# Side-chain preferences of a minibinder against Pal

Target, the bacterial peptidoglycan-associated lipoprotein Pal: MGTVYFPFNASDLTEEARATLAQNADYLARRPDTKVQIEGHCDNRGSTEYNLALGERRALSVKAYLVKLGVAPDRMEVISYGEERPADPDQSEEAFARNRRAEFKPLSP

Starting design, an 82-residue minibinder: NRIEEFAKSLKISLKYLKKEGKLDLAKESIADIVKTMIFVFGDEITKEELRKYLIEEAKDFLDPDNLEKIIDEIIDEVINNQ

Structure prediction before any mutation:
């Protein structure tokens, strides 16, 4: 399942994010018993509280879009890690862009 | 509840922007949250409810003489550009 990326300080879904989520919805449709956790993440510019809230908004946007695409809400859980789990710990703009994301983690079964 | 919890994230964002001297970015943050709330809640929230929540969460951070006008302009822009 593909990772969704966000611009700085944004939780709105870009056209590229929506294309990725359409593919993720197709994946989930072929695996009707699968549940997923949607993880919201931020780069480290901002306070911990600010980034926890932003991460949660990002994950909720993703969940809402997948619901609109037909994924049952009870198959998806949302969590925010804020800035605490960077994909890339560097302080470059390229690293920041990789960190501003929503990831998908399978839940049991 | 879900809508109110989501709207509270605006206050958190504006507190941070104020603390950092970045309230010039407040309009962008409000616009992002408006887009997201409309997208997430759709028919569950009316324009009047959205307006009410946003004014309440932003009232301590924006010029009180212009608060309602700014919120209304942002909501209208988001809706018209959707």
């Amino acid at each position: 399942m593909g990772t969704v990326y966000f611009p700085f300080n944004a939780s709105d879904l870009t056209e590229e994010a929506r294309a990725t989520l359409a593919q993720n919805a197709d994946y989930l449709a072929r695996r009707p018993d699968t549940k997923v956790q949607i993880e919201g993440h931020c780069d480290n510019r901002g306070s911990t509280e600010y980034n926890l809230a932003l991460g949660e908004r990002r994950a909720l946007s993703v969940k809402a879009y997948l619901v609109k695409l037909g994924v049952a809400p009870d198959r998806m859980e949302v969590i925010s890690y804020g800035e605490e789990r960077p994909a890339d710990p560097d302080q470059s703009e390229e690293a920041f862009a990789r960190n501003r994301r929503a990831e998908f983690k399978p839940l049991s079964p | 509840n879900r809508i109110e919890e989501f709207a509270k994230s605006l206050k958190i964002s504006l507190k941070y922007l104020k603390k950092e001297g970045k309230l010039d970015l407040a309009k962008e943050s409000i616009a992002d949250i408006v887009k997201t709330m409309i997208f997430v809640f759709g028919d569950e929230i009316t324009k009047e409810e959205l307006r009410k929540y946003l004014i309440e969460e932003a009232k301590d951070f924006l010029d009180p003489d212009n608060l309602e006008k700014i919120i209304d302009e942002i909501i209208d822009e988001v809706i018209n550009n959707q």

## The site

The binder lays its first two helices across a surface of Pal made of helices and loops. The helical part includes Pal's Glu49, Tyr50, Ala53, Arg57, Leu60, Ala64 and Tyr65, and the loops contribute Phe8 through Asp12, Arg45 and Gly46.

In the starting design, binder helix 1 runs from Pal's Leu60 past Arg57 to Tyr50, with binder Ser9 and Ser13 both hydrogen-bonded to Arg57. On helix 2, binder Ser29, Asp32 and Thr36 hydrogen-bond to Pal's Asn9–Asp12 loop, while binder Phe39 and Val40 rest near Pal's Ala64.

All structures and binding outcomes here are computed predictions, and none is measured. Each candidate is made from the best design so far and compared with it.

## Helix 1, from Pal's Leu60 to Tyr50

The first candidate, F6V, shows no real change in predicted binding from the starting design. Binder Phe6 lies against Pal's Arg57 and Leu60, whereas the smaller valine only grazes Leu60. Elsewhere, binder Thr36 and Phe39 gain contact with Pal's Arg57 and Ser61, respectively, and binder Glu5 comes near the like charge of Pal's Glu56. These shifts may cancel, or the ring may contribute little. Phe6 stays.

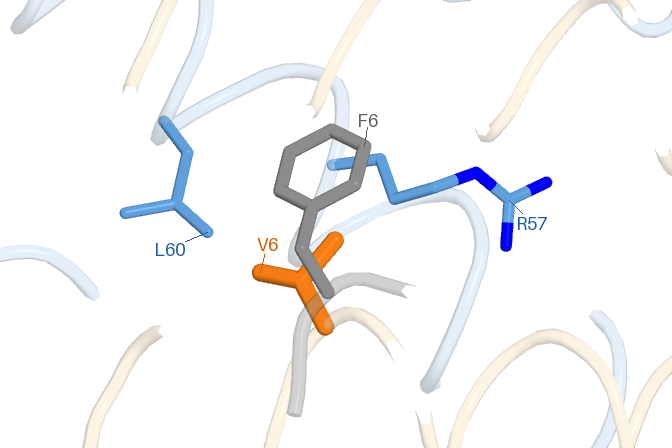
F6V beside Pal's Arg57 and Leu60, with the old side chain in gray, the new one in orange and target residues in blue. These views use one predicted model apiece and draw its polar contacts as dashes; only those that persist from model to model count as bonds in the text.

One would expect the F6W+S9P+Y16M variant to bind Pal more weakly than the starting design. It has no reliable modelled placement, so only the old contacts offer clues. Proline removes the hydroxyl of binder Ser9, a partner of Pal's Arg57, and tends to disrupt a helix. Methionine replaces the ring lying on Pal's Gly46, Ser47 and Tyr50, and tryptophan adds bulk beside Leu60. Any of the three could be responsible.

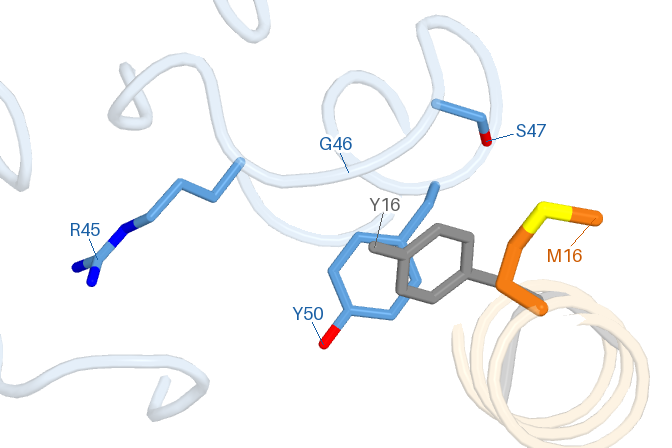
Y16M laid onto the earlier design's pose, with Pal's Arg45, Gly46, Ser47 and Tyr50.

With Y16L installed, the binder is predicted to be far inferior, and its position on Pal becomes uncertain. This mutation comes alone, so the loss belongs to binder position 16. A flat ring can spread over the exposed backbone at Pal's Gly46 and reach Tyr50, a surface that the shorter, branched leucine probably cannot cover.

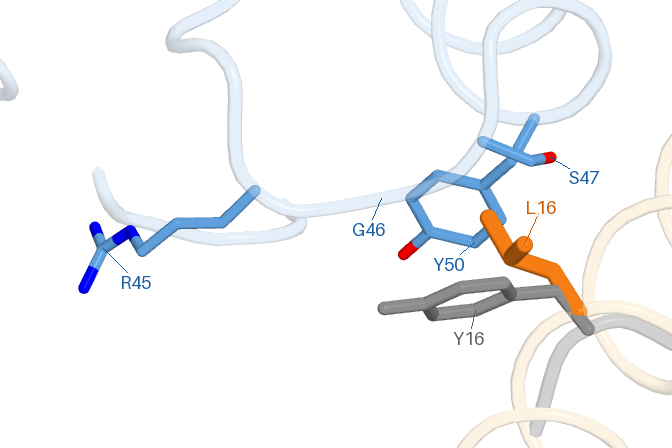
Y16L laid onto the earlier design's pose, with Pal's Arg45, Gly46, Ser47 and Tyr50.

Once Y16F+L17M is introduced, the modelled binding becomes neither appreciably tighter nor weaker. Binder Phe16 keeps the tyrosine's contacts with Pal's Gly46 and Tyr50 but gives up Ser47. Binder Met17 brushes Pal's Asn9, where leucine makes no consistent contact. The hydroxyl at position 16 thus appears dispensable when the ring remains. The starting design is still the best design so far.

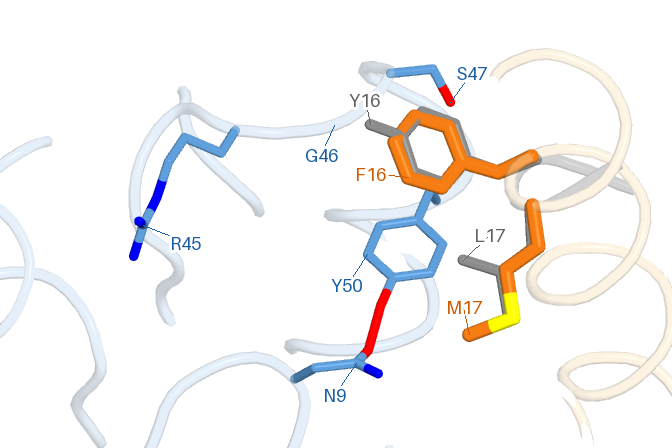
Y16F+L17M with Pal's Asn9, Arg45, Gly46, Ser47 and Tyr50.

## Packing along both helices

In the I12Y+I33F+V40D variant, the binder's predicted hold on Pal is weaker, and no dependable arrangement of the complex emerges. Rings replace binder Ile12, which sits on Pal's Glu49 and Ala53, and Ile33, which sits on Arg57. Aspartate puts a charge where binder Val40 meets Pal's nonpolar Leu60 and Ala64. Crowding and the cost of burying that charge are both plausible causes.

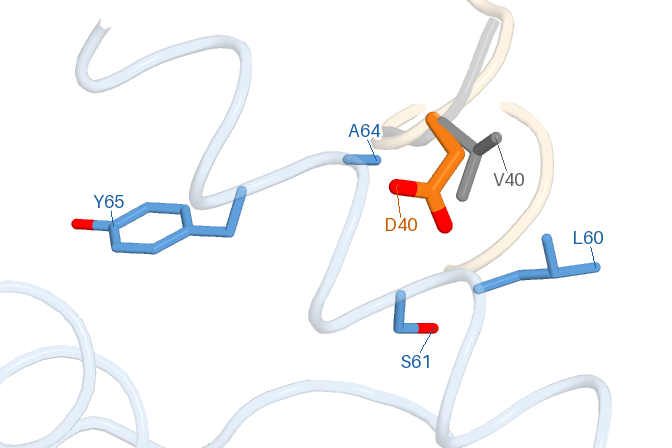
V40D laid onto the earlier design's pose, with Pal's Leu60, Ser61, Ala64 and Tyr65.

The next candidate, I12L+L17M+F39M, gives a large predicted improvement on the starting design. Binder Leu12 keeps the contact with Pal's Glu49 and exchanges Ala53 for Tyr50, while binder Met17 settles against Pal's Asn9. On helix 2, Met39 retains the phenylalanine's contacts with Pal's Ala64, Tyr65 and Lys68 but leaves Leu13. The unchanged binder Tyr16 also reaches Pal's Phe8 and Arg45.

Leucine branches farther from the backbone than isoleucine, and methionine is more flexible than phenylalanine, so the two helices may seat more closely. The gain cannot be assigned to one mutation. All three are carried forward in the new best design so far.

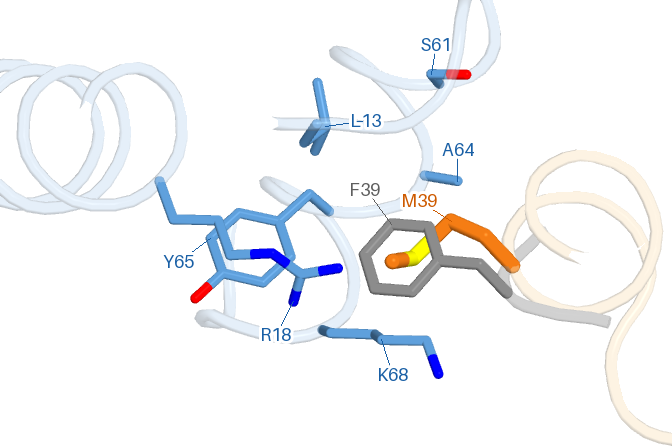
F39M with Pal's Leu13, Arg18, Ser61, Ala64, Tyr65 and Lys68.

One would expect F6W+L12W to bind much more weakly than that design. The largest side chain now occupies both binder position 6, over Pal's Arg57 and Leu60, and position 12, over Glu49 and Tyr50. The added bulk may lift helix 1 off the surface, although the modelled complex is too uncertain to show this.

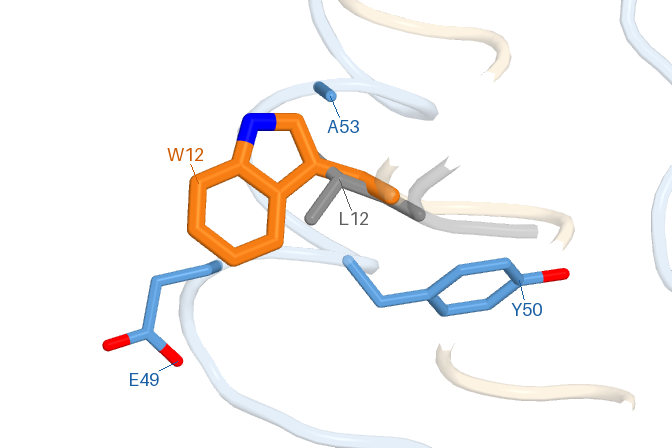
L12W with Pal's Glu49, Tyr50 and Ala53.

With S9G+M17F installed, the binder is expected to prove a far poorer one, again without a trustworthy placement. Glycine loses the side chain through which binder Ser9 touches and hydrogen-bonds to Pal's Arg57, and it favors a helix less. Phenylalanine puts a rigid ring where binder Met17 meets Pal's Asn9. Both candidates that replace Ser9 fare poorly, which suggests that it matters, but neither isolates it.

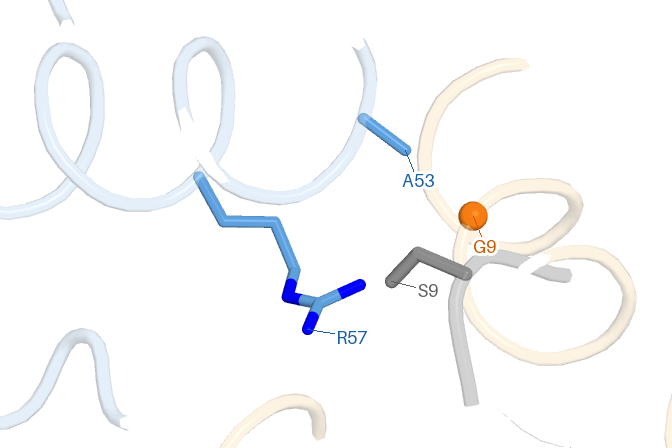
S9G with Pal's Ala53 and Arg57.

Once L12M+M17Q+V40M is introduced, the binder becomes much weaker by prediction, and its orientation on Pal is unresolved. Binder position 12 loses leucine's shape against Pal's Glu49 and Tyr50, position 17 turns polar beside Asn9, and position 40 grows longer against Leu60. The contacts do not identify a cause, though two of the mutations remain nonpolar, so shape may count as well as polarity.

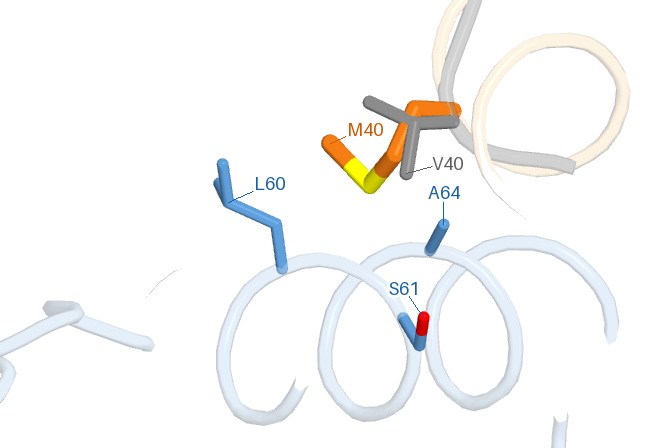
V40M laid onto the earlier design's pose, with Pal's Leu60, Ser61 and Ala64.

## The loops around Pal's Phe8 and Asp12

In the Y16F variant, the binder's computed hold on Pal is stronger. Binder Phe16 touches the same Pal residues as the tyrosine it replaces, Phe8, Arg45, Gly46 and Tyr50, while binder Ser13 loses its contact with Tyr50. The hydroxyl has no hydrogen bond to Pal here, so removing it may spare the cost of stripping water from an unpaired polar group. The same mutation is neutral alongside L17M in the starting design, where the ring does not pack against Phe8 or Arg45, so the benefit seems to depend on context. Y16F joins the best design so far.

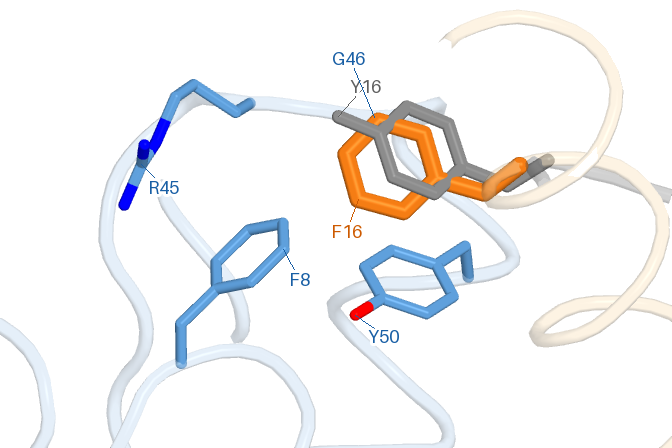
Y16F with Pal's Phe8, Arg45, Gly46 and Tyr50.

The candidate M17L+I33V is a predicted improvement on the best design so far. Both side chains make less contact. Binder Leu17 only skims Pal's Phe8 and Asn9, which methionine rests against, and binder Val33 largely withdraws from Pal's Arg57. Meanwhile, binder Ser9 gains a backbone hydrogen bond to Arg57. The smaller valine may give the arginine room to align with its partners, but the two mutations are not separated. Both are kept, returning position 17 to its original leucine.

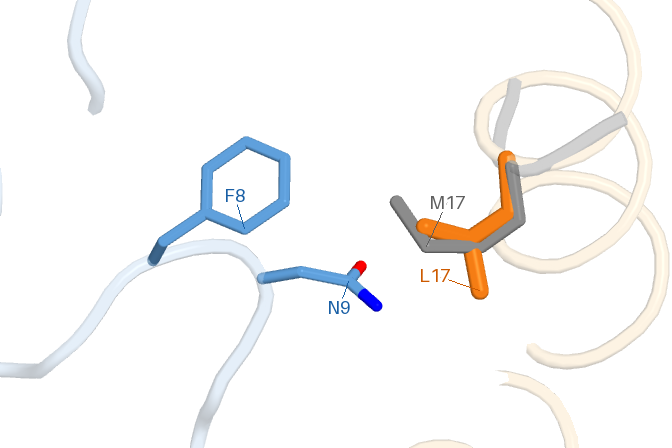
M17L with Pal's Phe8 and Asn9.

One would expect the K35Y variant to bind Pal more weakly. Binder Lys35 lies against Pal's Asp12, and tyrosine does too, but without a positive charge to complement the aspartate. Losing that attraction is a likely cause, even though the lysine forms no modelled salt bridge. A new salt bridge from binder Asp32 to Pal's Arg57 and a contact from binder Met39 to Pal's Leu13 do not make up the difference.

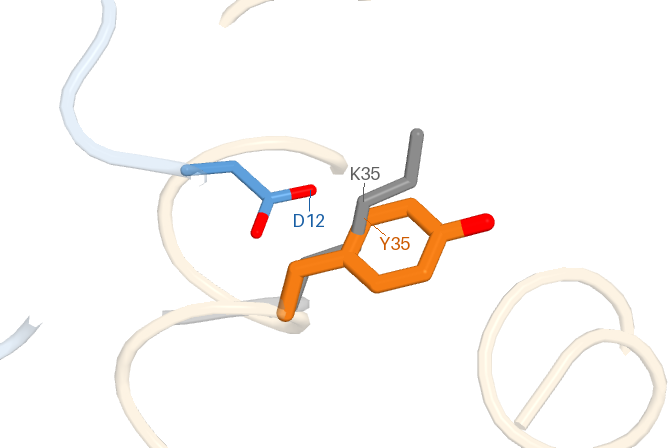
K35Y with Pal's Asp12.

With L10Q+D32F installed, the binder is predicted to be markedly inferior, and no convincing complex forms in the model. Binder Asp32 touches Pal's Ala10 and hydrogen-bonds to the Ser11 side chain and the backbone of Ser11 and Asp12. A carboxylate suits a loop that presents such donors, and phenylalanine can replace none of these bonds. This is the more obvious explanation, but binder Leu10, which only grazes Pal's Arg57, may also be needed to support the binder's fold.

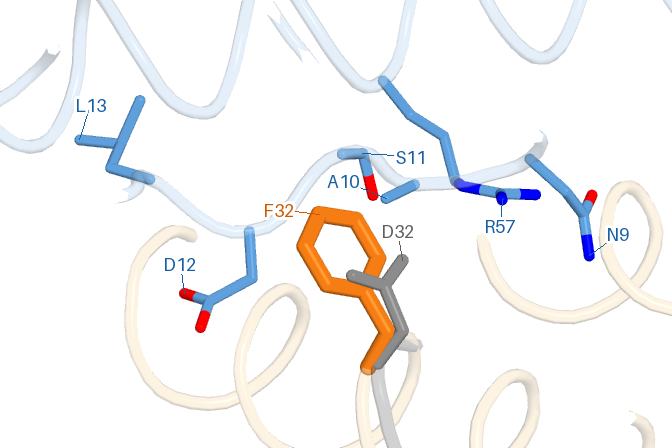
D32F laid onto the earlier design's pose, with Pal's Asn9 through Leu13 and Arg57.

## Pal's helical face and the binder's periphery

Once L12Y+M39Q is introduced, the binder becomes a much weaker one in the model. Binder Tyr12 keeps leucine's contacts with Pal's Glu49 and Tyr50 and adds Ala53. Binder Gln39 hydrogen-bonds to the backbone of Pal's Ser61 but gives up methionine's packing on Ala64 and Tyr65. A polar bond may be a poor exchange for that nonpolar contact, and the ring at position 12 may fit badly despite touching more of Pal. Their shares of the loss are unknown.

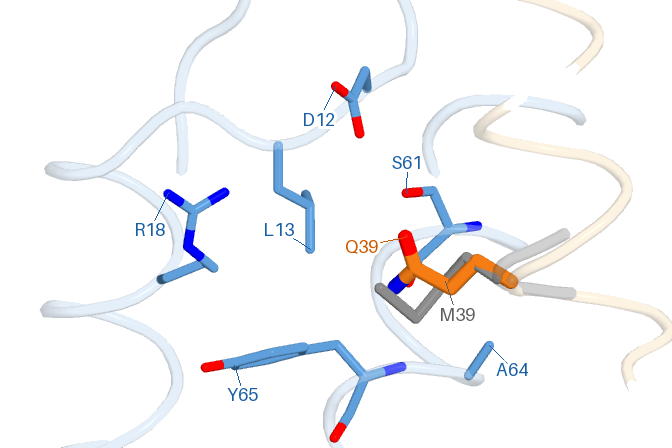
M39Q with Pal's Asp12, Leu13, Arg18, Ser61, Ala64 and Tyr65.

In the E48K variant, the binder's predicted hold on Pal is essentially unchanged. Binder position 48 lies on helix 3, and neither glutamate nor lysine there makes lasting contact with the target, which probably explains why reversing the charge matters so little. Glu48 is retained.

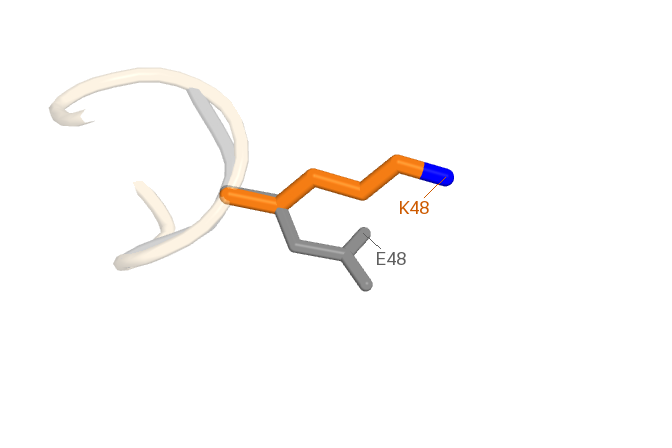
E48K, with no Pal residue close enough to be drawn.

The candidate L10E+K35R is a large predicted regression from the best design so far, with no reliable placement on Pal. Arginine preserves the positive charge beside Pal's Asp12, though with a broader tip. Glutamate offers an opposite charge near Pal's Arg57 but replaces the nonpolar binder Leu10. Both candidates with a polar residue at position 10 fare very poorly, hinting at a structural role for the leucine, although each carries a second mutation.

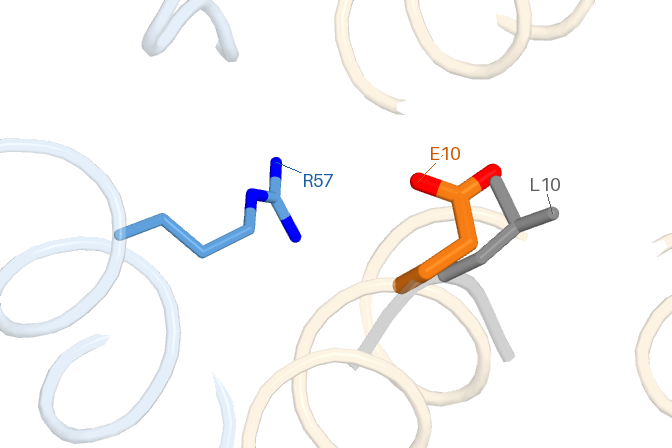
L10E laid onto the earlier design's pose, with Pal's Arg57.

One would expect the S13E variant to bind Pal far more weakly. Binder Ser13 hydrogen-bonds to both Asn9 and Arg57 of Pal. Glutamate keeps a bond to Asn9 and presses against it and Phe8, but loses Arg57 despite their opposite charges. Binder Ser9 also loses its packing and backbone hydrogen bond with Arg57, and binder Ser29 loses its bond to Asn9. The longer side chain appears to disturb a polar network that has room for a serine.

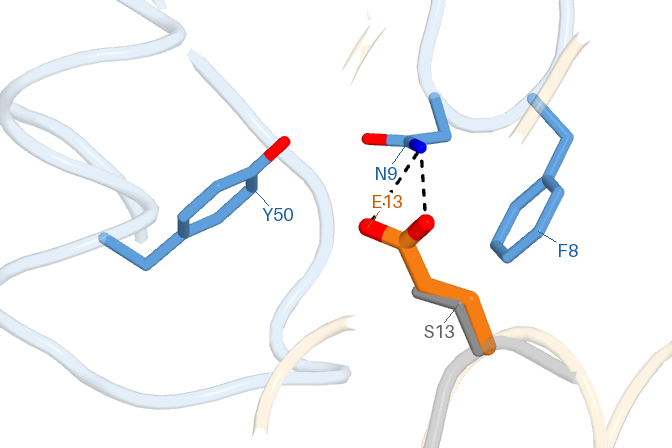
S13E with Pal's Phe8, Asn9 and Tyr50, the previous binder being laid onto the new pose.

## What the predictions favor against Pal

The best design overall carries I12L+Y16F+I33V+F39M. It has a confidently modelled interface and is predicted to bind far better than the starting design.

Final design: NRIEEFAKSLKLSLKFLKKEGKLDLAKESIADVVKTMIMVFGDEITKEELRKYLIEEAKDFLDPDNLEKIIDEIIDEVINNQ

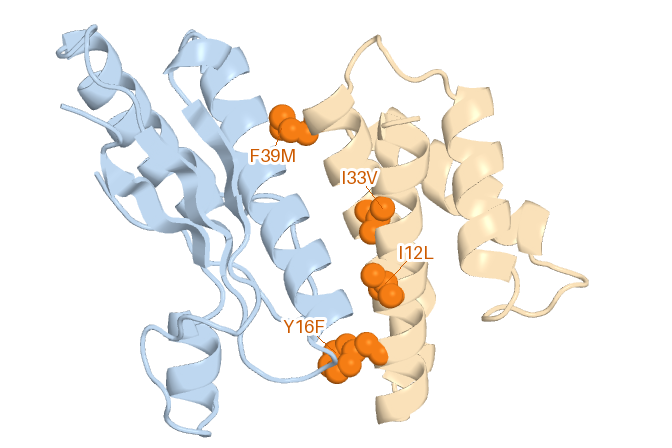
The whole final complex, with Pal in pale blue, the binder in pale orange and the side chains that differ from the start as orange spheres.

The predictions favor a center of short polar side chains. Binder Ser9 and Ser13 engage Pal's Arg57, while Ser13, Ser29, Asp32 and Thr36 hydrogen-bond to Pal's Asn9–Asp12 loop. Lysine at binder position 35 is preferred to tyrosine beside Pal's Asp12.

Around that center, they favor well-fitted nonpolar side chains. The clearest case is an aromatic ring at binder position 16, preferably phenylalanine, against Pal's Phe8, Arg45, Gly46 and Tyr50. With less certainty, because they are examined only in combination, they favor binder Leu12 against Pal's Glu49 and Tyr50, Val33 near Arg57, Met39 on Ala64 and Tyr65, and Val40 on Leu60. Binder position 6 tolerates valine, and position 48 tolerates either charge.

The predictions argue most directly against leucine at binder position 16, glutamate at 13 and tyrosine at 35. Combined mutations also counsel against replacing binder Ser9 or Asp32, placing rings at position 12, or making positions 10, 39 and 40 polar. On this surface, added bulk or an extra contact is no assurance of tighter predicted binding, and preserving the hydrogen bonds around Pal's Arg57 and Asn9 appears to matter more.